Sequence changes in a minibinder against a DUF3795 domain-containing protein

A binder at this site must cover a surface that mixes charged arginines, tyrosine rings, small nonpolar side chains and exposed backbone. Each polar group it buries gives up water and needs a partner in return. The target is a DUF3795 domain-containing protein from Eubacteriales, possibly a single domain of it, and the binder is a helical protein of 82 residues.

Target sequence: MEPVMIAPCGMNCELCVSRQREKKKCPGCRGGDGHKPAGCVNCVIRNCARLPGSGFCYDCGQYCARIKSLDKRYRTSYGMSMLDNLEDLRTLGMEAFLRREEKRWTCPHCGAMLCVHRDKCPSCGVKWR

Starting binder sequence: SAEADQIIDNIIDKFLLKVRKKANLSQEVIDEVLDEMVEELDKVYQKYKKKLEDEDDEELLEEFKKEMREIFEKYLERFRKQ

The predicted pose of the binder on its target:
Amino acid sequence: MEPVMIAPCGMNCELCVSRQREKKKCPGCRGGDGHKPAGCVNCVIRNCARLPGSGFCYDCGQYCARIKSLDKRYRTSYGMSMLDNLEDLRTLGMEAFLRREEKRWTCPHCGAMLCVHRDKCPSCGVKWR
Amino acid sequence: SAEADQIIDNIIDKFLLKVRKKANLSQEVIDEVLDEMVEELDKVYQKYKKKLEDEDDEELLEEFKKEMREIFEKYLERFRKQ
């Protein structure tokens, strides 16, 4: 997993369905607009003027209502928290965070990378959440 | 579903882009209104999310979009009354 694939909001873009699809793979939130879903092109967090190009929302000094709303929906629907990722990234550092992400998001049955948006492993179909 | 996530995120982001054009609004006011709107949007999102994943139903998708747009317009109008 590469540092550039961790979005400003704390999403790990390697786990996104739009990244994992067979063709026209999303380049991640920090990548160019090509093959990015339209909602991601226009995302106010990704395009936030308060963040440096390589920054994260924890650099802003406080979490805004927009990232809190995104976090709540992802916690409720997918069992993954943007805010937990951001705090873990801040405290662990990028290298240790990515090592944990590799362990956390590896299918225990077949070893393939899981998808946040799916409750079943994309490779073997075993339900994991 | 991916489509449902894209639709709700687009509605929220469009709302923020419109209200940020008003130069004299505080972030606290924007955040309060956003919290209320998002709570209503989330209820509609949860109502439709499972059905949209299991069925390729264009009529259902248009109903979802319509409800999202109605909430968007409701809050945009309430915002203007502040």

All structures and outcomes here are inferred from computation, and none is measured. Each trial alters the template, meaning the best design so far. Changed residues always belong to the binder, and the partners they contact belong to the target. At the start, binder helix 1 runs from target G39 and V44 across to R66, R73 and Y78, while helix 2 follows the target helix from A65 to Y78.

Trial 1 makes Q6→D/Y45→F. In helix 1, Q6 hydrogen-bonds to the backbone of target G39, and in helix 2, Y45 rests against R73. The variant is predicted to perform better against the target and becomes the template. D6 touches P37 and bonds to the backbone of both A38 and G39, while F45 keeps the R73 contact. A short carboxylate plausibly suits these backbone groups, though the two changes are not separated.

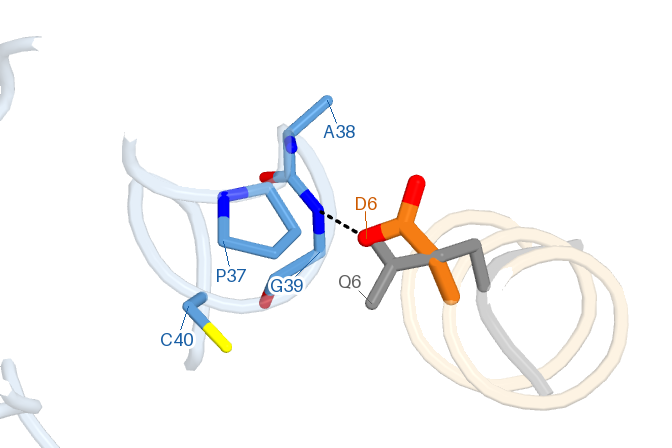
Q6→D beside target P37, A38, G39 and C40, with the old side chain gray, the new one orange and target residues blue. These views use one predicted model apiece and draw its polar contacts as dashes; the text goes by what most predictions agree on, which may be fewer bonds.

Trial 2 makes D13→N/K14→T in helix 1. D13 forms a salt bridge with target R66, touches C43 and V44, and bonds to the V44 backbone; K14 has no stable partner. The modelled interaction stays about the same, and the template is kept. N13 loses the salt bridge but adds a G39 backbone bond and contact with N42, to which T14 hydrogen-bonds. These gains may offset the lost charge pair.

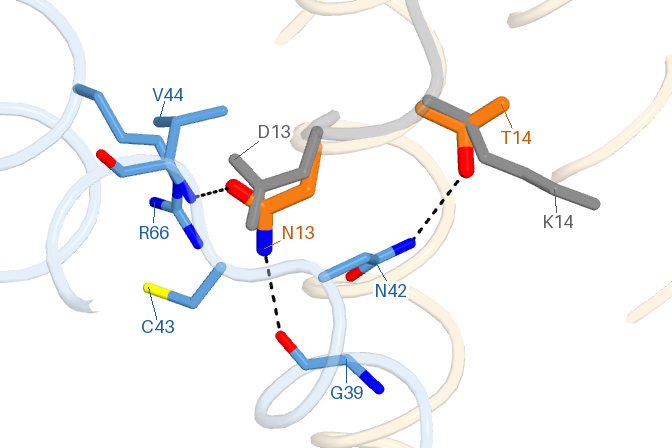
D13→N/K14→T with target G39, N42, C43, V44 and R66.

Trial 3 makes D5→I/D9→E/D31→A/E53→K. In helix 1, D5 pairs with target R73 and bonds to Y78, and D9 bridges R66 and R73. In helix 2, D31 touches A65 and E53 grazes R118. The prediction makes this binder far worse at holding the target. E9 keeps both salt bridges, but I5 only leans on Y78, A31 hardly reaches A65, and K53 has no partner. Losing the polar bonds at position 5 is a likely contributor.

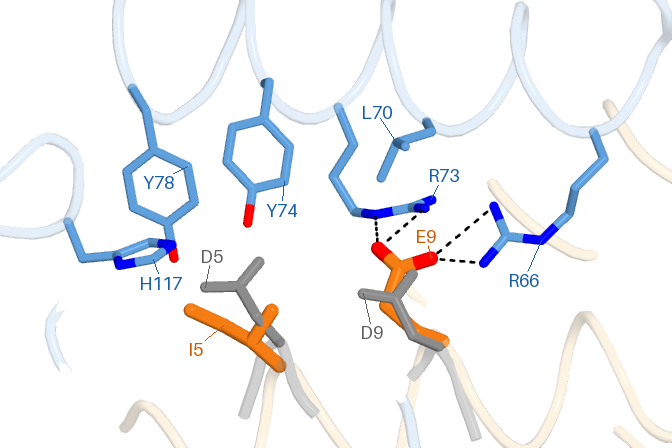
D9→E and D5→I with target R66, R73, Y74 and Y78.

Trial 4 makes S1→T/R20→I. The N-terminal S1 only brushes target Y78, as R20 in helix 1 does V44. This variant is predicted to perform far worse than the template. T1 still brushes Y78, and I20 makes no lasting contact. Such small differences do not explain the loss.

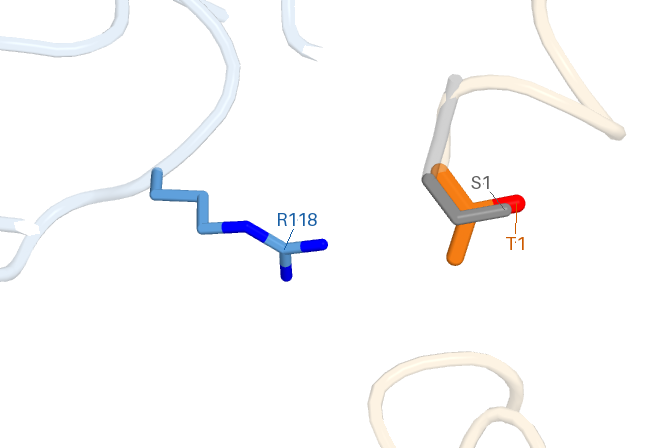
S1→T near target R118.

Trial 5 makes D9→Q/L16→E. D9 bridges target R66 and R73, and L16, further along helix 1, lies against R66. With these changes, the computed interaction weakens sharply. Q9 bonds to the G39 backbone instead, and E16 only skims V44 and R66. Binder D5 switches its hydrogen bond from Y78 to Y74, and binder E39 pairs with K72. These probably cannot replace the lost salt bridges and nonpolar contact.

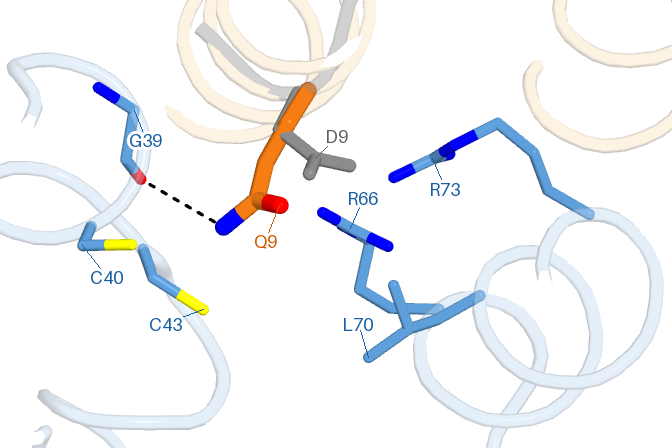
D9→Q with target G39, R66 and R73.

Trial 6 makes D5→M/R20→Y/V38→N/E53→Y. D5 engages target R73 and Y78, V38 in helix 2 sits on S69, and R20 and E53 graze V44 and R118, respectively. The binder is predicted to hold the target far less well. Its placement is too uncertain to assign new contacts, although removal of the charge at position 5 echoes trial 3.

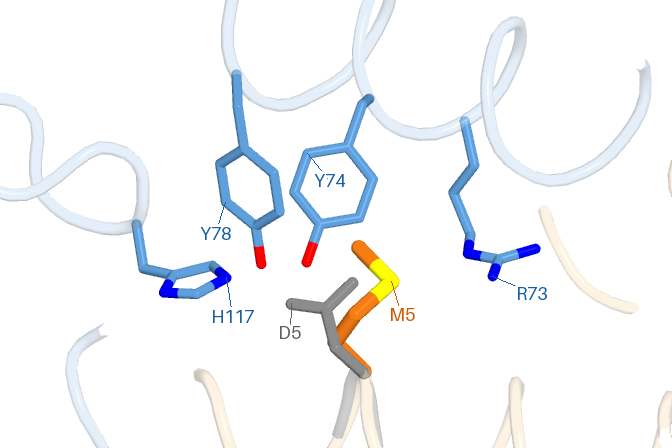
D5→M with target R73, Y74, Y78 and H117.

Trial 7 makes A2→N/D13→N/K14→T/L34→F. A2, near the N-terminus, brushes target V17 and S18; D13 engages C43, V44 and R66; K14 is unpaired; and L34 in helix 2 touches A65. Predicted performance is better, and this variant becomes the template. N2 meets H117, and F34 spreads over A65, R66 and S69, while binder D31 leaves A65. N13 bonds to R66 and the G39 and V44 backbone, and T14 grazes N42. Since the changes at 13 and 14 were neutral in trial 2, the gain likely depends on N2, the broader F34 side chain, or both.

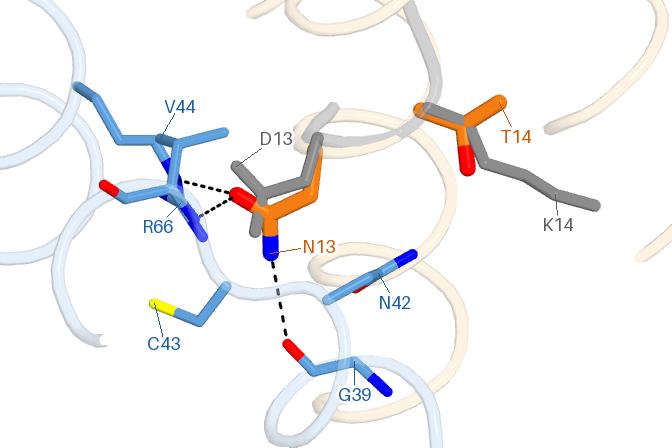
D13→N/K14→T with target G39, N42, C43, V44 and R66.

Trial 8 makes D5→E/L17→K/F34→I/D42→N. D5 engages target R73 and Y78, L17 in helix 1 touches V44, F34 covers A65, R66 and S69, and D42 in helix 2 grazes R73. The modelled interaction weakens greatly. E5 preserves the aspartate's contacts, but K17 leaves V44, and I34 and the new N42 touch the target only lightly. Binder N2 also loses H117. Reduced nonpolar packing at 17 and 34 is a plausible cause.

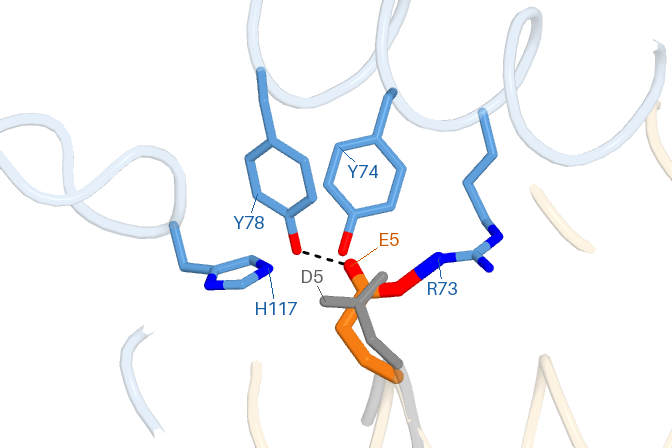
D5→E with target R73, Y74, Y78 and H117.

Trial 9 makes A23→S/E73→K, in a binder loop and helix 3, where neither residue has a steady target partner. The prediction leaves the binder about as good at holding the target, and the template stays. The new residues also lack partners, which probably explains the tolerance.

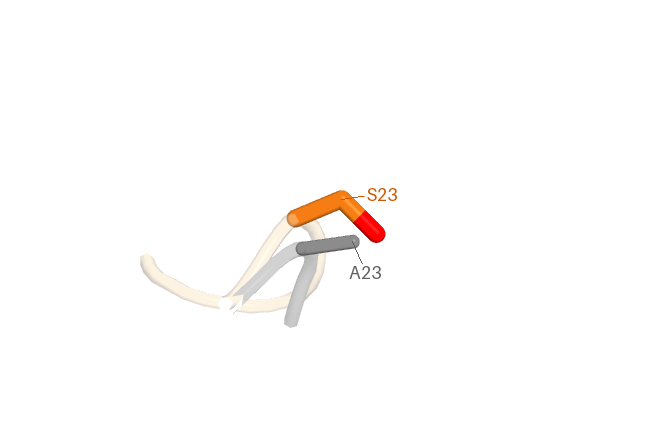
A23→S, with no target residue close enough to draw.

Trial 10 makes I8→V/L17→I in helix 1, where I8 lies against target R73 and L17 against V44. The variant is predicted to perform on par with the template and is not carried forward. Both contacts survive, and binder N13 adds a hydrogen bond to target N42. Similar aliphatic side chains appear to serve equally well here.

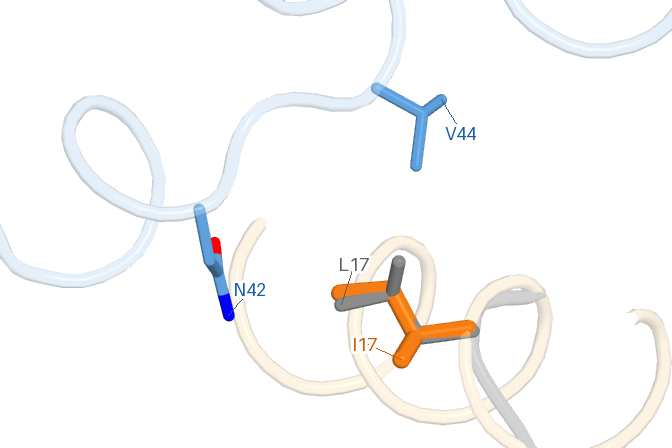
L17→I with target N42 and V44.

Trial 11 makes L16→I/F45→T. L16 touches target V44 and R66, and F45 lies against R73. Once these changes are introduced, the predicted interaction weakens. I16 keeps both partners, but T45 loses R73, and binder K49 trades its S77 contact for a bond to Y78. Threonine is probably too short to replace a ring against the arginine.

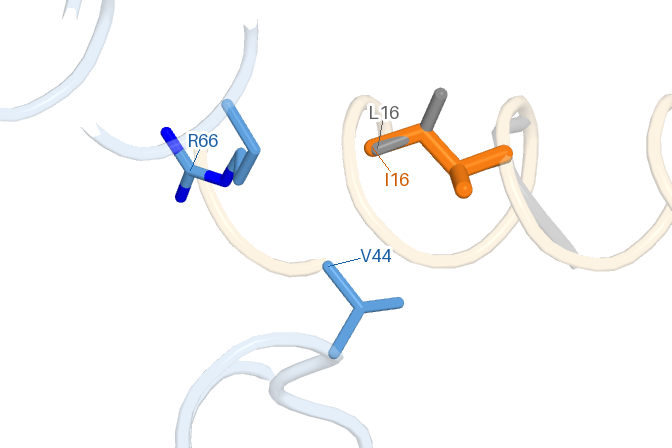
L16→I with target V44 and R66.

Trial 12 makes N2→D/D9→Q/N13→H/K49→Y. N2 touches target H117, D9 bridges R66 and R73, N13 bonds to G39, V44 and R66, and K49 in helix 2 rests on S77 and Y78. The binder's predicted hold is far worse. D2 shifts to V17, and Y49 adds an S77 backbone bond. Q9 again loses both salt bridges and H13 loses the asparagine's hydrogen bonds, likely leaving R66 poorly matched.

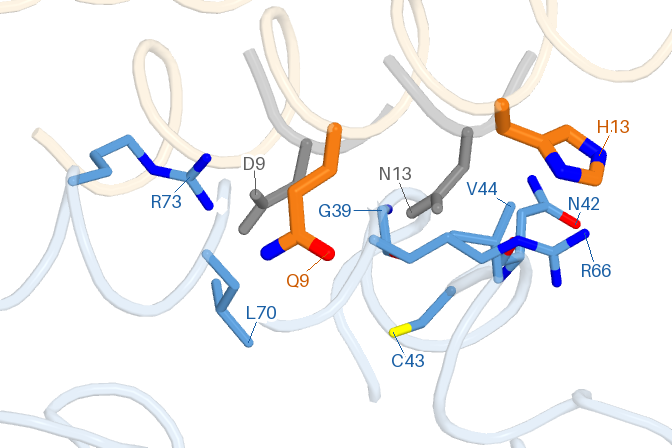
N13→H and D9→Q with target G39, N42, V44, R66 and R73.

Trial 13 makes S1→Q/N2→H/D6→W/F45→V. S1 bonds through backbone to target S18, N2 touches H117, D6 bonds to A38 and G39, and F45 lies against R73. Computed performance falls far below the template's. Q1 reaches Y78, H2 touches V17 and H117, and W6 touches P37 and H117 without the backbone bonds. V45 loses R73, and binder Q46 and K49 leave S77, suggesting that loosening of helix 2 contributes.

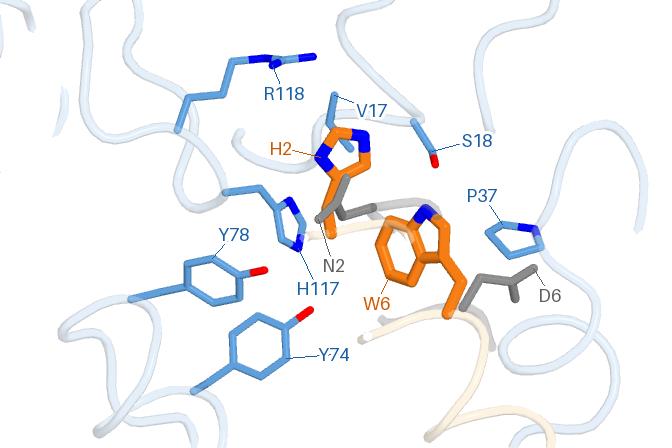
D6→W and N2→H with target V17, P37 and H117.

Trial 14 makes N2→T/D5→Y/D6→L/I8→Y. N2 touches target H117, D5 engages R73 and Y78, D6 bonds to A38 and G39, and I8 touches R73. The interaction is predicted to weaken greatly. T2 meets V17 and R118, L6 keeps only P37, and Y8 stays on R73. Y5 bonds to S18 and touches V17, Y78 and H117, but this added contact apparently fails to offset the lost polar bonds, including its R73 salt bridge.

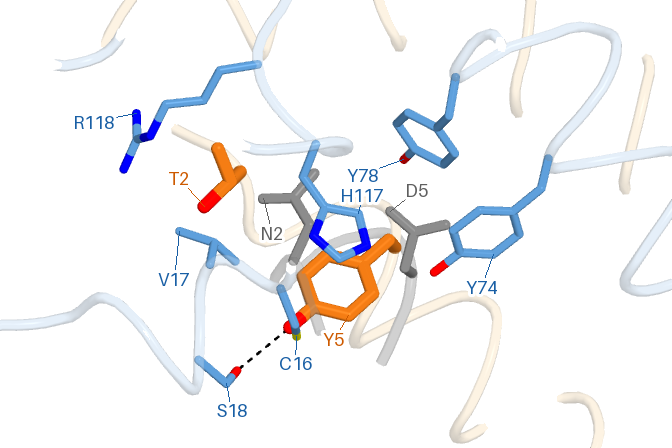
D5→Y and N2→T with target V17, S18, Y78, H117 and R118.

Trial 15 makes D6→H/I12→M/Q46→L/E53→G. D6 bonds to target A38 and G39, I12 in helix 1 touches R66, Q46 in helix 2 bonds to S77, and E53 grazes Y78 and H117. The modelled hold is about unchanged, and the template stays. H6 keeps only P37, M12 spans R66 and S69, L46 meets T76, and G53 has no partner. The lost hydrogen bonds thus seem dispensable here, perhaps offset by new packing.

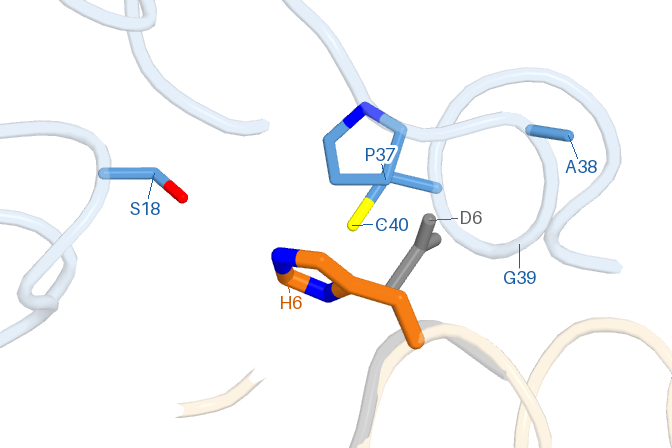
D6→H with target S18, P37, A38, G39 and C40.

Trial 16 makes I8→V/L17→K/F34→M/V38→L. I8 touches target R73, L17 touches V44, F34 covers A65, R66 and S69, and V38 sits on S69. The variant is predicted to perform far worse. V8 and L38 keep their partners, but K17 has none and M34 only grazes A65. As in trial 8, weaker packing at 17 and 34 is the likely cost, though their shares are unknown.

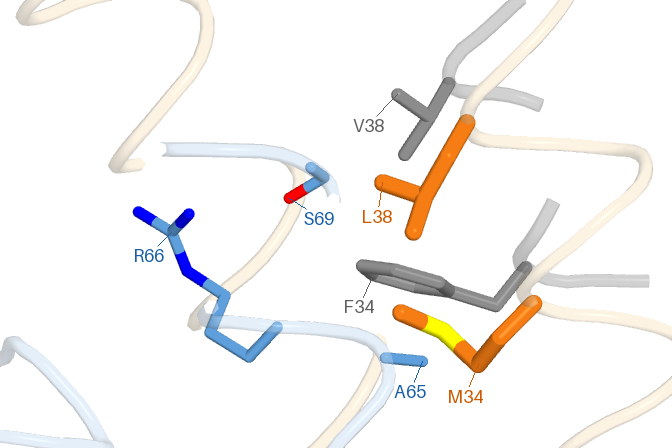
F34→M and V38→L with target A65, R66 and S69.

Trial 17 makes S1→F/D6→M/I8→Q/I12→Y. S1 bonds to target S18, D6 bonds to A38 and G39, I8 touches R73, and I12 touches R66. The computed interaction weakens sharply. F1 meets Y78 and H117, Q8 bonds to R73, Y12 spans R66 and S69, and M6 has no stable contact. Binder N2, D5 and N10 also lose contacts, suggesting that the start of helix 1 is displaced.

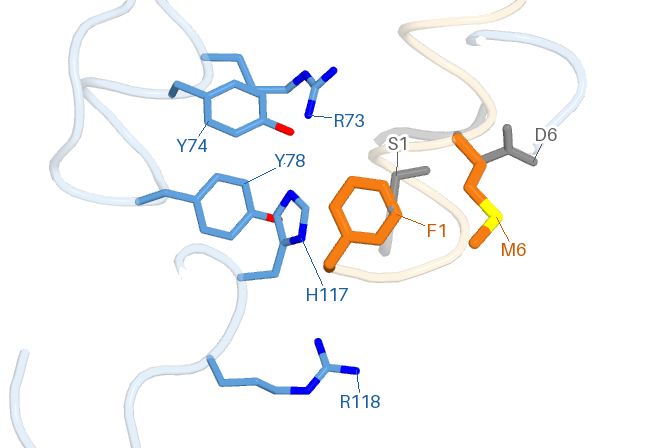
S1→F and D6→M with target R73, Y78 and H117, the old binder overlaid on the new pose.

The best design comes from trial 7 and carries A2→N/Q6→D/D13→N/K14→T/L34→F/Y45→F. It is predicted to bind far better than the starting design, with a confidently modelled interface.

Final binder sequence: SNEADDIIDNIINTFLLKVRKKANLSQEVIDEVFDEMVEELDKVFQKYKKKLEDEDDEELLEEFKKEMREIFEKYLERFRKQ

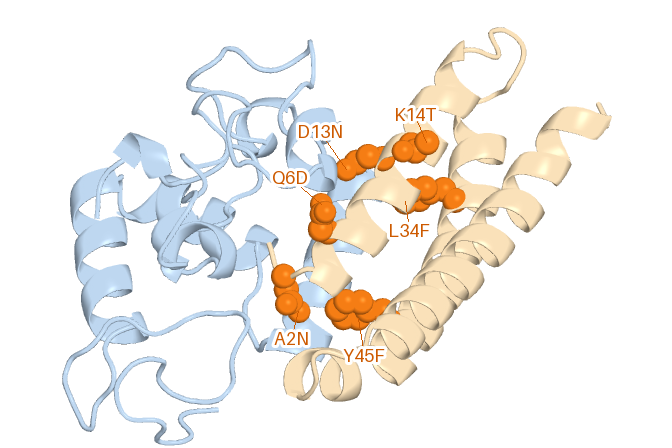
The final complex, with the target pale blue, the binder pale orange and side chains that differ from the start as orange spheres.

The predictions favor acidic residues at binder positions 5 and 9, facing target R73 and Y78, and R66 and R73, respectively. Glutamate keeps these contacts but appears only in variants that fare poorly, so aspartate is better supported. Asparagine or aspartate at 13 suits the backbone around target V44, and aspartate at 6 suits that of A38 and G39, although histidine is tolerated at 6 in one combination. Asparagine at 2 adds contact with target H117.

Around this polar core, the predictions favor nonpolar side chains at binder positions 8, 12, 16 and 17, against target R73, R66 and V44. They also favor phenylalanine at 34, over target A65, R66 and S69, and an aromatic ring at 45, against R73. They disfavor removing the charge at 5 or 9, adding charge at 16 or 17, replacing the rings at 34 or 45 with smaller or flexible side chains, and crowding the N-terminal end with bulky residues. Every trial combines several changes, so these preferences for single positions remain inferences.